Nanobody substitutions against the exodeoxyribonuclease 7 small subunit

The target is the exodeoxyribonuclease 7 small subunit from the Terrabacteria group.

Target sequence: MTSNDDVARMNYETAAAELERTVAQLGKEQDDLAESVRIFERGLALARRCAGLLDDAERRLKEMAPAGERPPGP

Starting nanobody, numbered sequentially rather than by an antibody scheme: QLQLVESGGGLVQAGGSMRLSCAASGTLLLFEVGWHRQAPGKQRELVAKILMIITIYDDSVKGRFTISRDNTKNTVYLQMNSLKVEDTAVYYCAAERLGPTPRTYWGQGTQVTVSS

Predicted complex (target, then binder):
Amino acid sequence: MTSNDDVARMNYETAAAELERTVAQLGKEQDDLAESVRIFERGLALARRCAGLLDDAERRLKEMAPAGERPPGP
Amino acid sequence: QLQLVESGGGLVQAGGSMRLSCAASGTLLLFEVGWHRQAPGKQRELVAKILMIITIYDDSVKGRFTISRDNTKNTVYLQMNSLKVEDTAVYYCAAERLGPTPRTYWGQGTQVTVSS
């Protein structure tokens, strides 16, 4: 797997579950350095996706609070 | 909001060992976690950090200190062996959240005093 493009489209539940599996995989012995690096890079991508989704959720909850005005858009 | 609580500090004789714990109020899987220390009159310095399973140590503690994590307990540990007087400091746990908007959370610190 040469890219983590699928990660960018995951919802939180999917990304979090795969992150847990990926971290468990990192804890197991690997004979192949390139594979170990690939697994670590995937774990980073999943963690960043989860964090971004949490940031988005926090922003949307803030927008639902009693702020009565939206910023001008693009 | 992540809260971090350090424990395990105290007084120890030079050559002794001590383990610090950093307990988090939520998952640490999204974080790079580190231990920093600040001696009186000095700037706070990084001691060790862990991102998933990758660890980095300051040269002054390599071979003596070990950082580890237990994701089931949301806890990061610092095992300190062969302690020296110069290790005396307040030790702080810090967690930096990965992602587009990085956030850093700090504990209140725990005092470690190494007597000769």

All structures and outcomes here come from computed predictions, not measurements.

1. With M52L+I53T+P100L, is the binder predicted to hold the target more firmly than the starting design does? Result: No, less firmly. In the starting binder's CDR2 loop, M52 rests against target L26, F40, G43 and L44, and I53 against target L26, while P100 in CDR3 meets target G52. The variant cannot be placed reliably, so its contacts offer no explanation. The starting design remains the current lead.

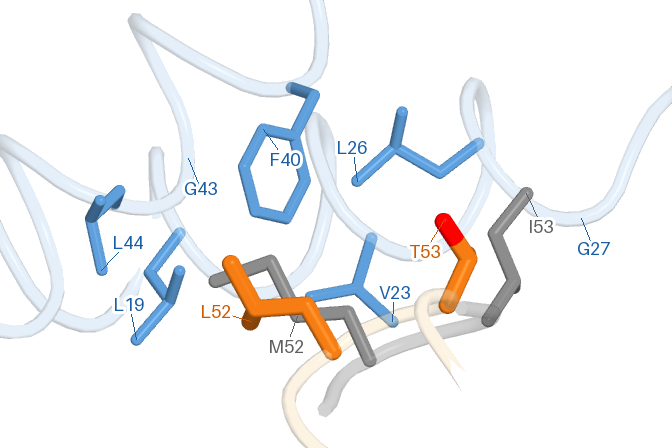
M52L+I53T near target L26, F40 and L44, with old side chains gray, new ones orange and target residues blue. Only one of the repeated predictions is pictured each time, with dashes for its possible hydrogen bonds; some don't hold up in repeat predictions, and the text doesn't count them.

2. Is G99L predicted to disrupt association with the target? Result: Yes, severely. Binder G99 in CDR3 only grazes target R48 and A51, and with leucine no dependable binding arrangement emerges. The loop may need glycine's small size or backbone freedom.

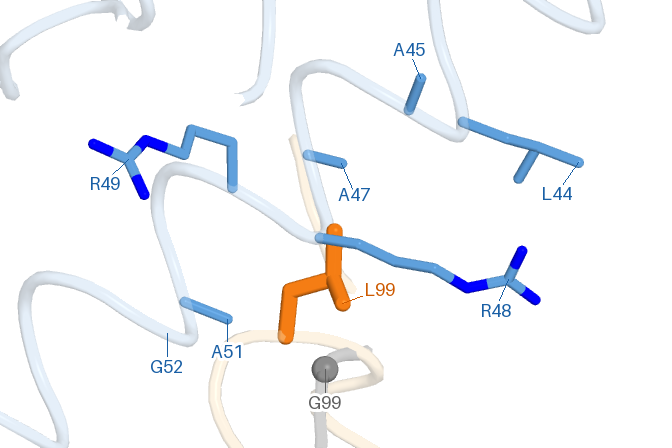
G99L, overlaid on the earlier design's pose, near target R48, A51 and G52.

3. Relative to the current lead, is L51V+I53T expected to raise or lower binding? Result: Lower it, most likely. Binder L51 lies against target F40 and L44, and I53 against target L26. Shortening both may weaken CDR2's hold on this hydrophobic patch, though the variant's placement is too uncertain to tell.

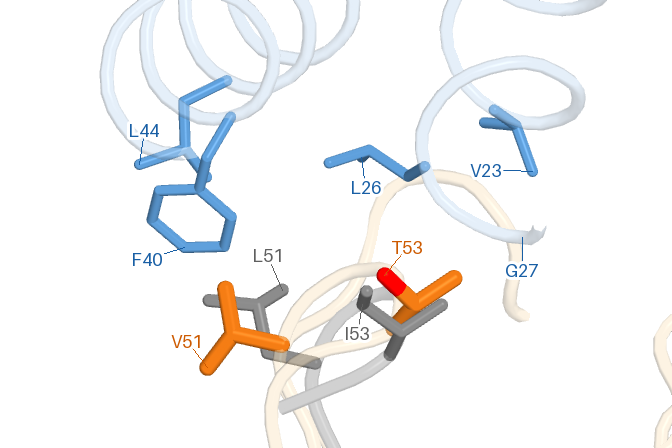
L51V+I53T near target L26, F40 and L44.

4. Does L30I+I54L+T101V give better predicted affinity than the current lead has? Result: Yes, better affinity, and it becomes the current lead. In CDR1, I30 keeps leucine's contact with target A47 but drops C50. Binder L54 meets target F40 as isoleucine did. In CDR3, a glancing contact from T101 becomes a backbone hydrogen bond from V101 to target D55. Elsewhere, binder M52 loses target L44, and P100 loses target G52. The new bond may outweigh these losses, but no substitution is tested alone.

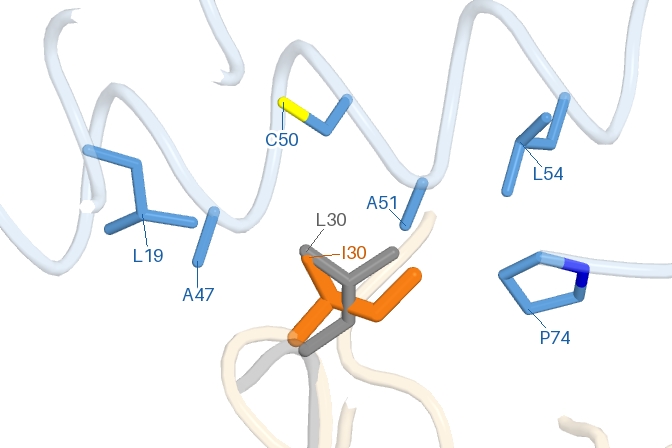
L30I near target A47, C50 and A51.

5. Is the M52L variant expected to keep, gain or lose binding? Result: Likely to keep it, with no change of lead. Leucine retains methionine's contacts with target F40 and G43 and trades L26 for L44, apparently an even exchange of hydrophobic partners.

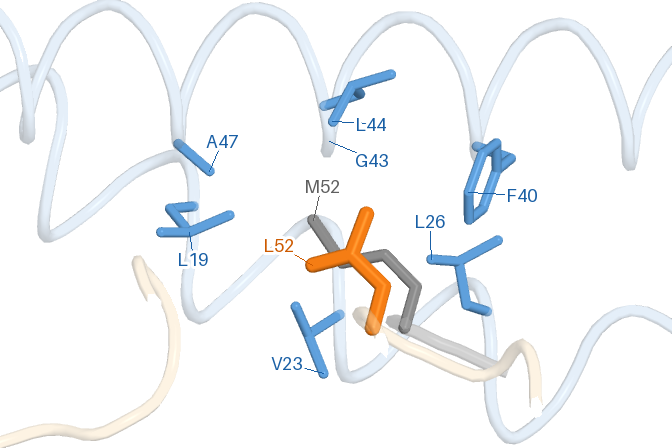
M52L near target L26, F40, G43 and L44.

6. What is the predicted effect of M52L+I53T on binding? Result: Positive. Binder L52 now reaches target L44 as well as L26, F40 and G43, while T53 preserves isoleucine's contact with target L26. Since M52L alone is neutral, the smaller threonine seems to help here, perhaps by letting leucine settle into the patch. Both substitutions carry forward.

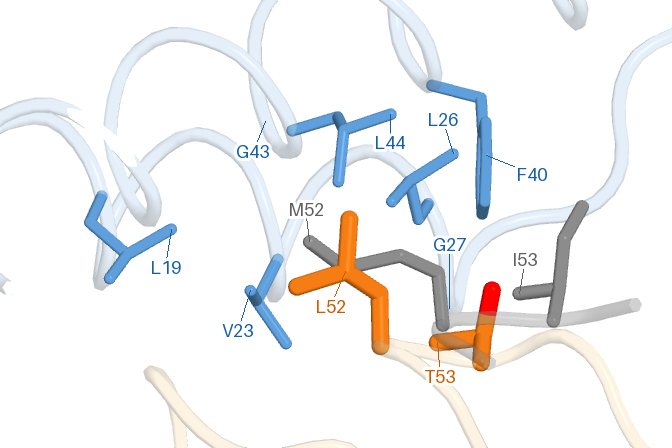
M52L+I53T near target L26, F40, G43 and L44.

7. With L51I+T55K+V101T, would the modelled binder hold the target more firmly? Result: No, about as firmly, so the current lead stands. Binder I51 only brushes target F40 and L44, where leucine sat snugly, and position 55 makes no lasting contact either way. T101 hydrogen-bonds to target D55 in place of valine's backbone bond and packing, and binder L98 picks up target L44. These shifts may cancel out.

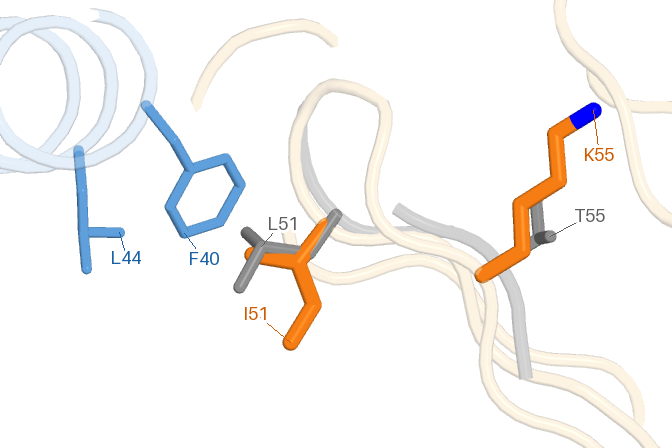
L51I+T55K with target F40 and L44.

8. Is L51V expected to disrupt association? Result: No, association appears unaffected, and the current lead is kept. The shorter valine draws back from target F40 and L44, and binder I30 loses a contact with target A51. Close packing at binder position 51 therefore seems dispensable in this background.

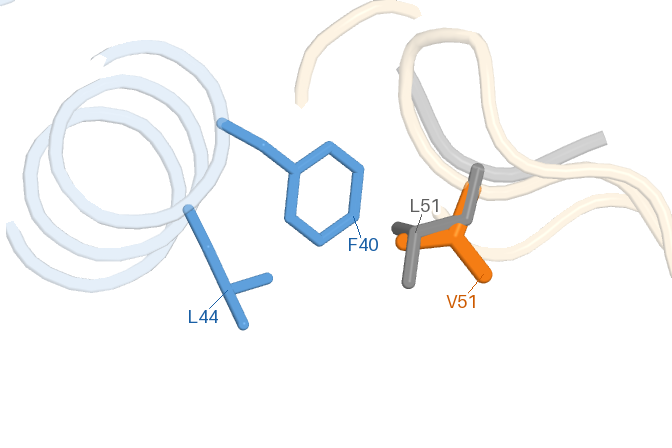
L51V near target F40 and L44.

9. Would T27S+L52Q+R97Y be expected to raise or lower binding? Result: Lower it, most likely by a wide margin. Binder T27 has no steady partner, but L52 sits in the target's hydrophobic patch, and R97 contacts target A51 and forms salt bridges with target D55 and E58. The variant has no trustworthy placement. A polar amide in the patch and the loss of a positive charge are both plausible causes.

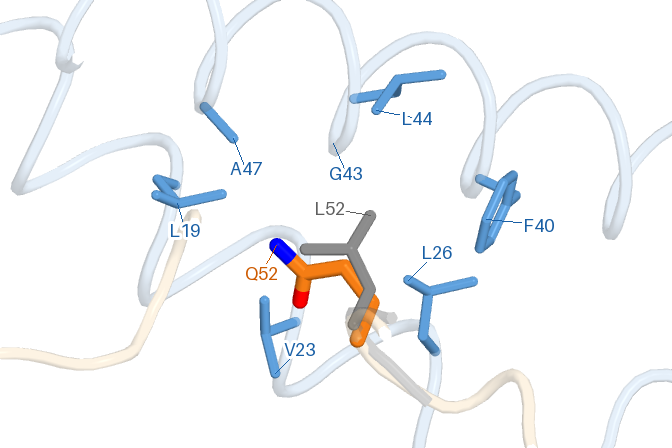
L52Q, overlaid on the earlier design's pose, near target L26, F40 and L44.

10. Does I56T give better computed affinity than the current lead has? Result: Yes, better affinity, and it carries forward. Neither isoleucine nor the smaller, more polar threonine touches the target consistently from this CDR2 position, so the contacts do not explain the gain.

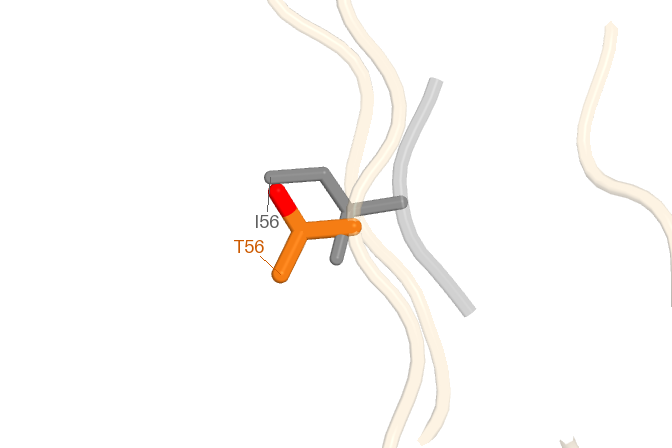
I56T, with no target residue near enough to draw.

11. Should V101K+R103A be expected to keep, gain or lose binding? Result: Likely to lose binding. Binder K101 lacks valine's backbone hydrogen bond to target D55, and A103 cannot make arginine's salt bridge to target E58. In CDR1, L29 also loses target E20, and I30 loses target C50. Lysine only skims D55, so a nearby positive charge apparently cannot replace these specific bonds.

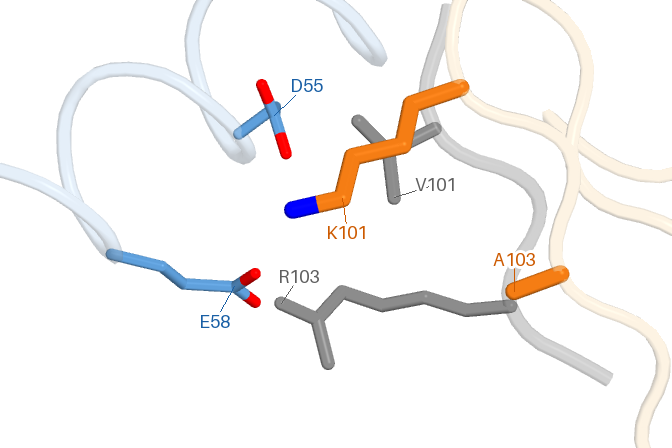
V101K+R103A near target D55 and E58.

12. What is the predicted effect of G99K on binding? Result: Strongly negative. Binder G99 lies just within reach of target A51, G52 and D55, and with lysine the complex is no longer modelled convincingly. Leucine and lysine both fail here despite their different chemistry, which suggests a constraint on space or backbone shape.

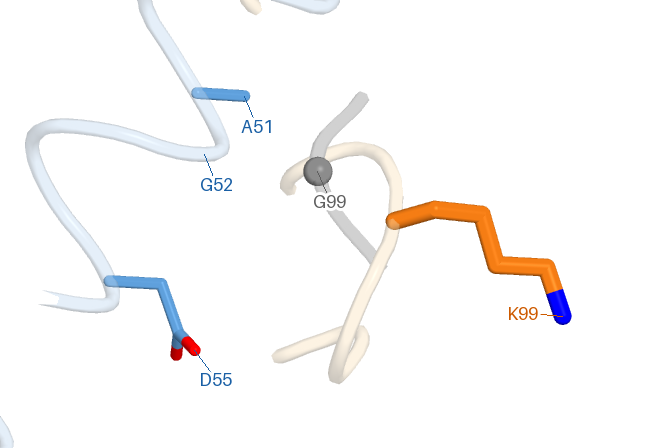
G99K near target A51, G52 and D55.

13. With T55P+P100L, is the binder predicted to hold on more firmly? Result: Yes, more firmly, making this the current lead. Binder position 55 still has no steady contact. Where P100 only grazed target G52 and D55, L100 makes a backbone hydrogen bond to D55. Binder V101 also gains packing against D55, while I30 loses target A47. Replacing proline frees a backbone NH, a plausible source of the gain, but T55P may contribute, and P100L is also part of the poorer variant 1.

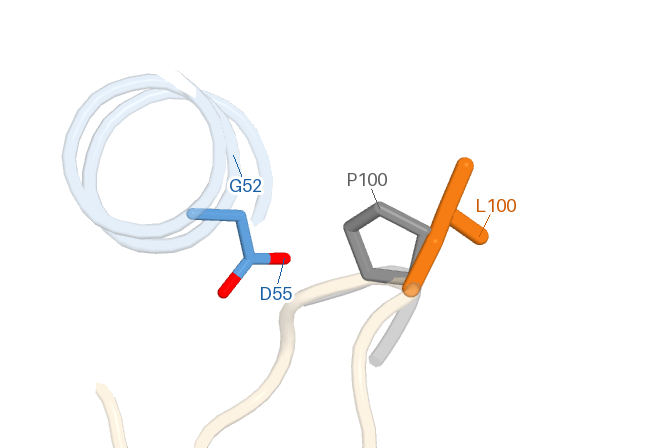
P100L near target G52 and D55.

14. Is R97H+L98V predicted to disrupt association? Result: Yes, greatly. Binder H97 keeps target A51 but loses arginine's contact with target L54 and its salt bridges to D55 and E58. Binder L100 and V101 lose their backbone bonds to D55 too. V98 keeps target R48 and adds A47, I30 shifts from target C50 to A47 and A51, and R103 gains a bridge to target D55, yet these do not compensate. The shorter, mostly neutral histidine probably cannot anchor CDR3, though L98V may share the blame.

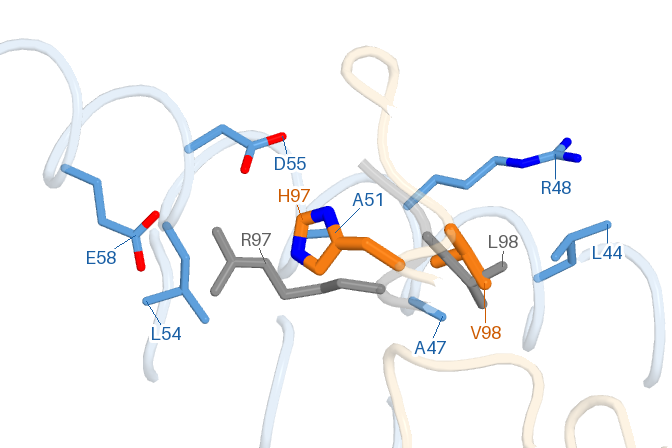
R97H+L98V near target R48, A51, D55 and E58.

15. Is T53I expected to raise or lower binding? Result: Neither, most likely, so T53 stays. Both branched side chains rest against target L26. Threonine's apparent advantage in variant 6 thus seems to depend on the surrounding sequence.

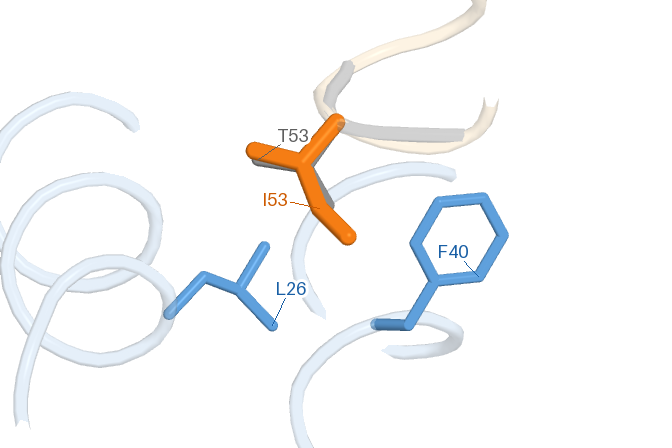
T53I near target L26 and F40.

16. Does V101R give better predicted affinity than the current lead has? Result: No, poorer affinity. Binder V101 both nestles against target D55 and bonds to it through the backbone, whereas arginine hardly reaches it. Loop geometry seems to matter more here than an opposite charge.

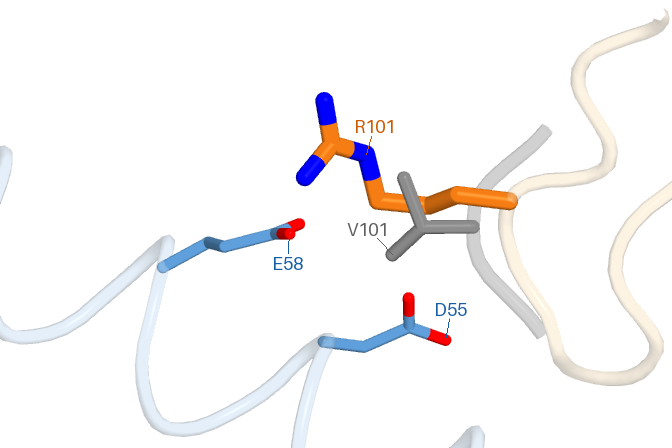
V101R near target D55 and E58.

17. Is V101N+T104D expected to keep, gain or lose binding? Result: Likely to lose binding. Binder N101 gives up valine's packing and backbone bond with target D55, and position 104 has no stable contact before or after. The resemblance to V101R points to position 101, though the added negative charge may also be unwelcome near an acidic surface.

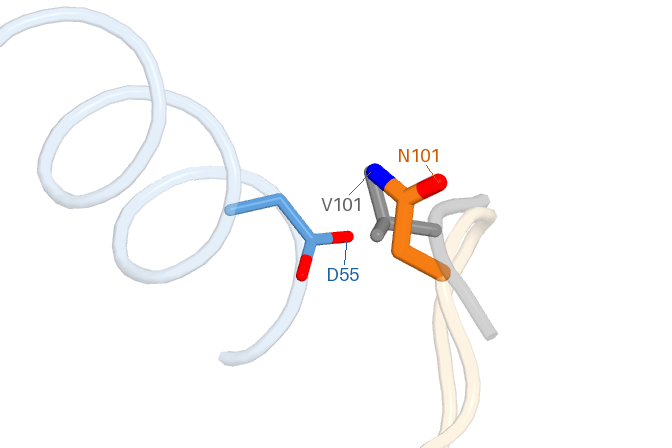
V101N near target D55.

The best design is variant 13, which carries L30I+M52L+I53T+I54L+T55P+I56T+P100L+T101V. It is predicted to bind far better than the starting design, with a confidently modelled interface.

Final sequence: QLQLVESGGGLVQAGGSMRLSCAASGTLLIFEVGWHRQAPGKQRELVAKILLTLPTYDDSVKGRFTISRDNTKNTVYLQMNSLKVEDTAVYYCAAERLGLVPRTYWGQGTQVTVSS

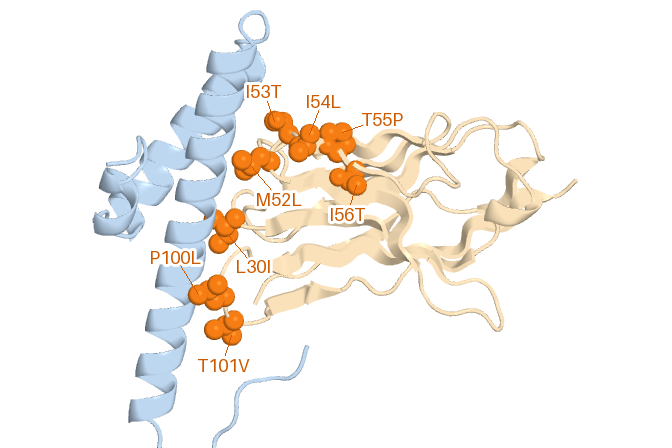
The whole final complex, with the target pale blue, the binder pale orange and side chains that differ from the start as orange spheres.

The predictions favor a binder that covers the hydrophobic face of the target's helices with aliphatic side chains. In CDR1, L29 meets target L19, E20 and V23, and I30 meets target C50. In CDR2, L51, L52 and L54 gather around target F40, with L51 and L52 also reaching target L44. Binder position 51 can tolerate valine, and position 53 takes threonine or isoleucine against target L26. Threonine is favored over isoleucine at binder position 56, for no reason the contacts reveal.

At the target's acidic D55 and E58, the predictions favor arginines at binder positions 97 and 103, glycine at 99, and backbone hydrogen bonds from L100 and V101. They argue against bulky residues at 99 and against lysine, arginine or asparagine at 101. Removing either arginine or putting a polar side chain at 52 also looks costly, although those substitutions are tested only alongside others.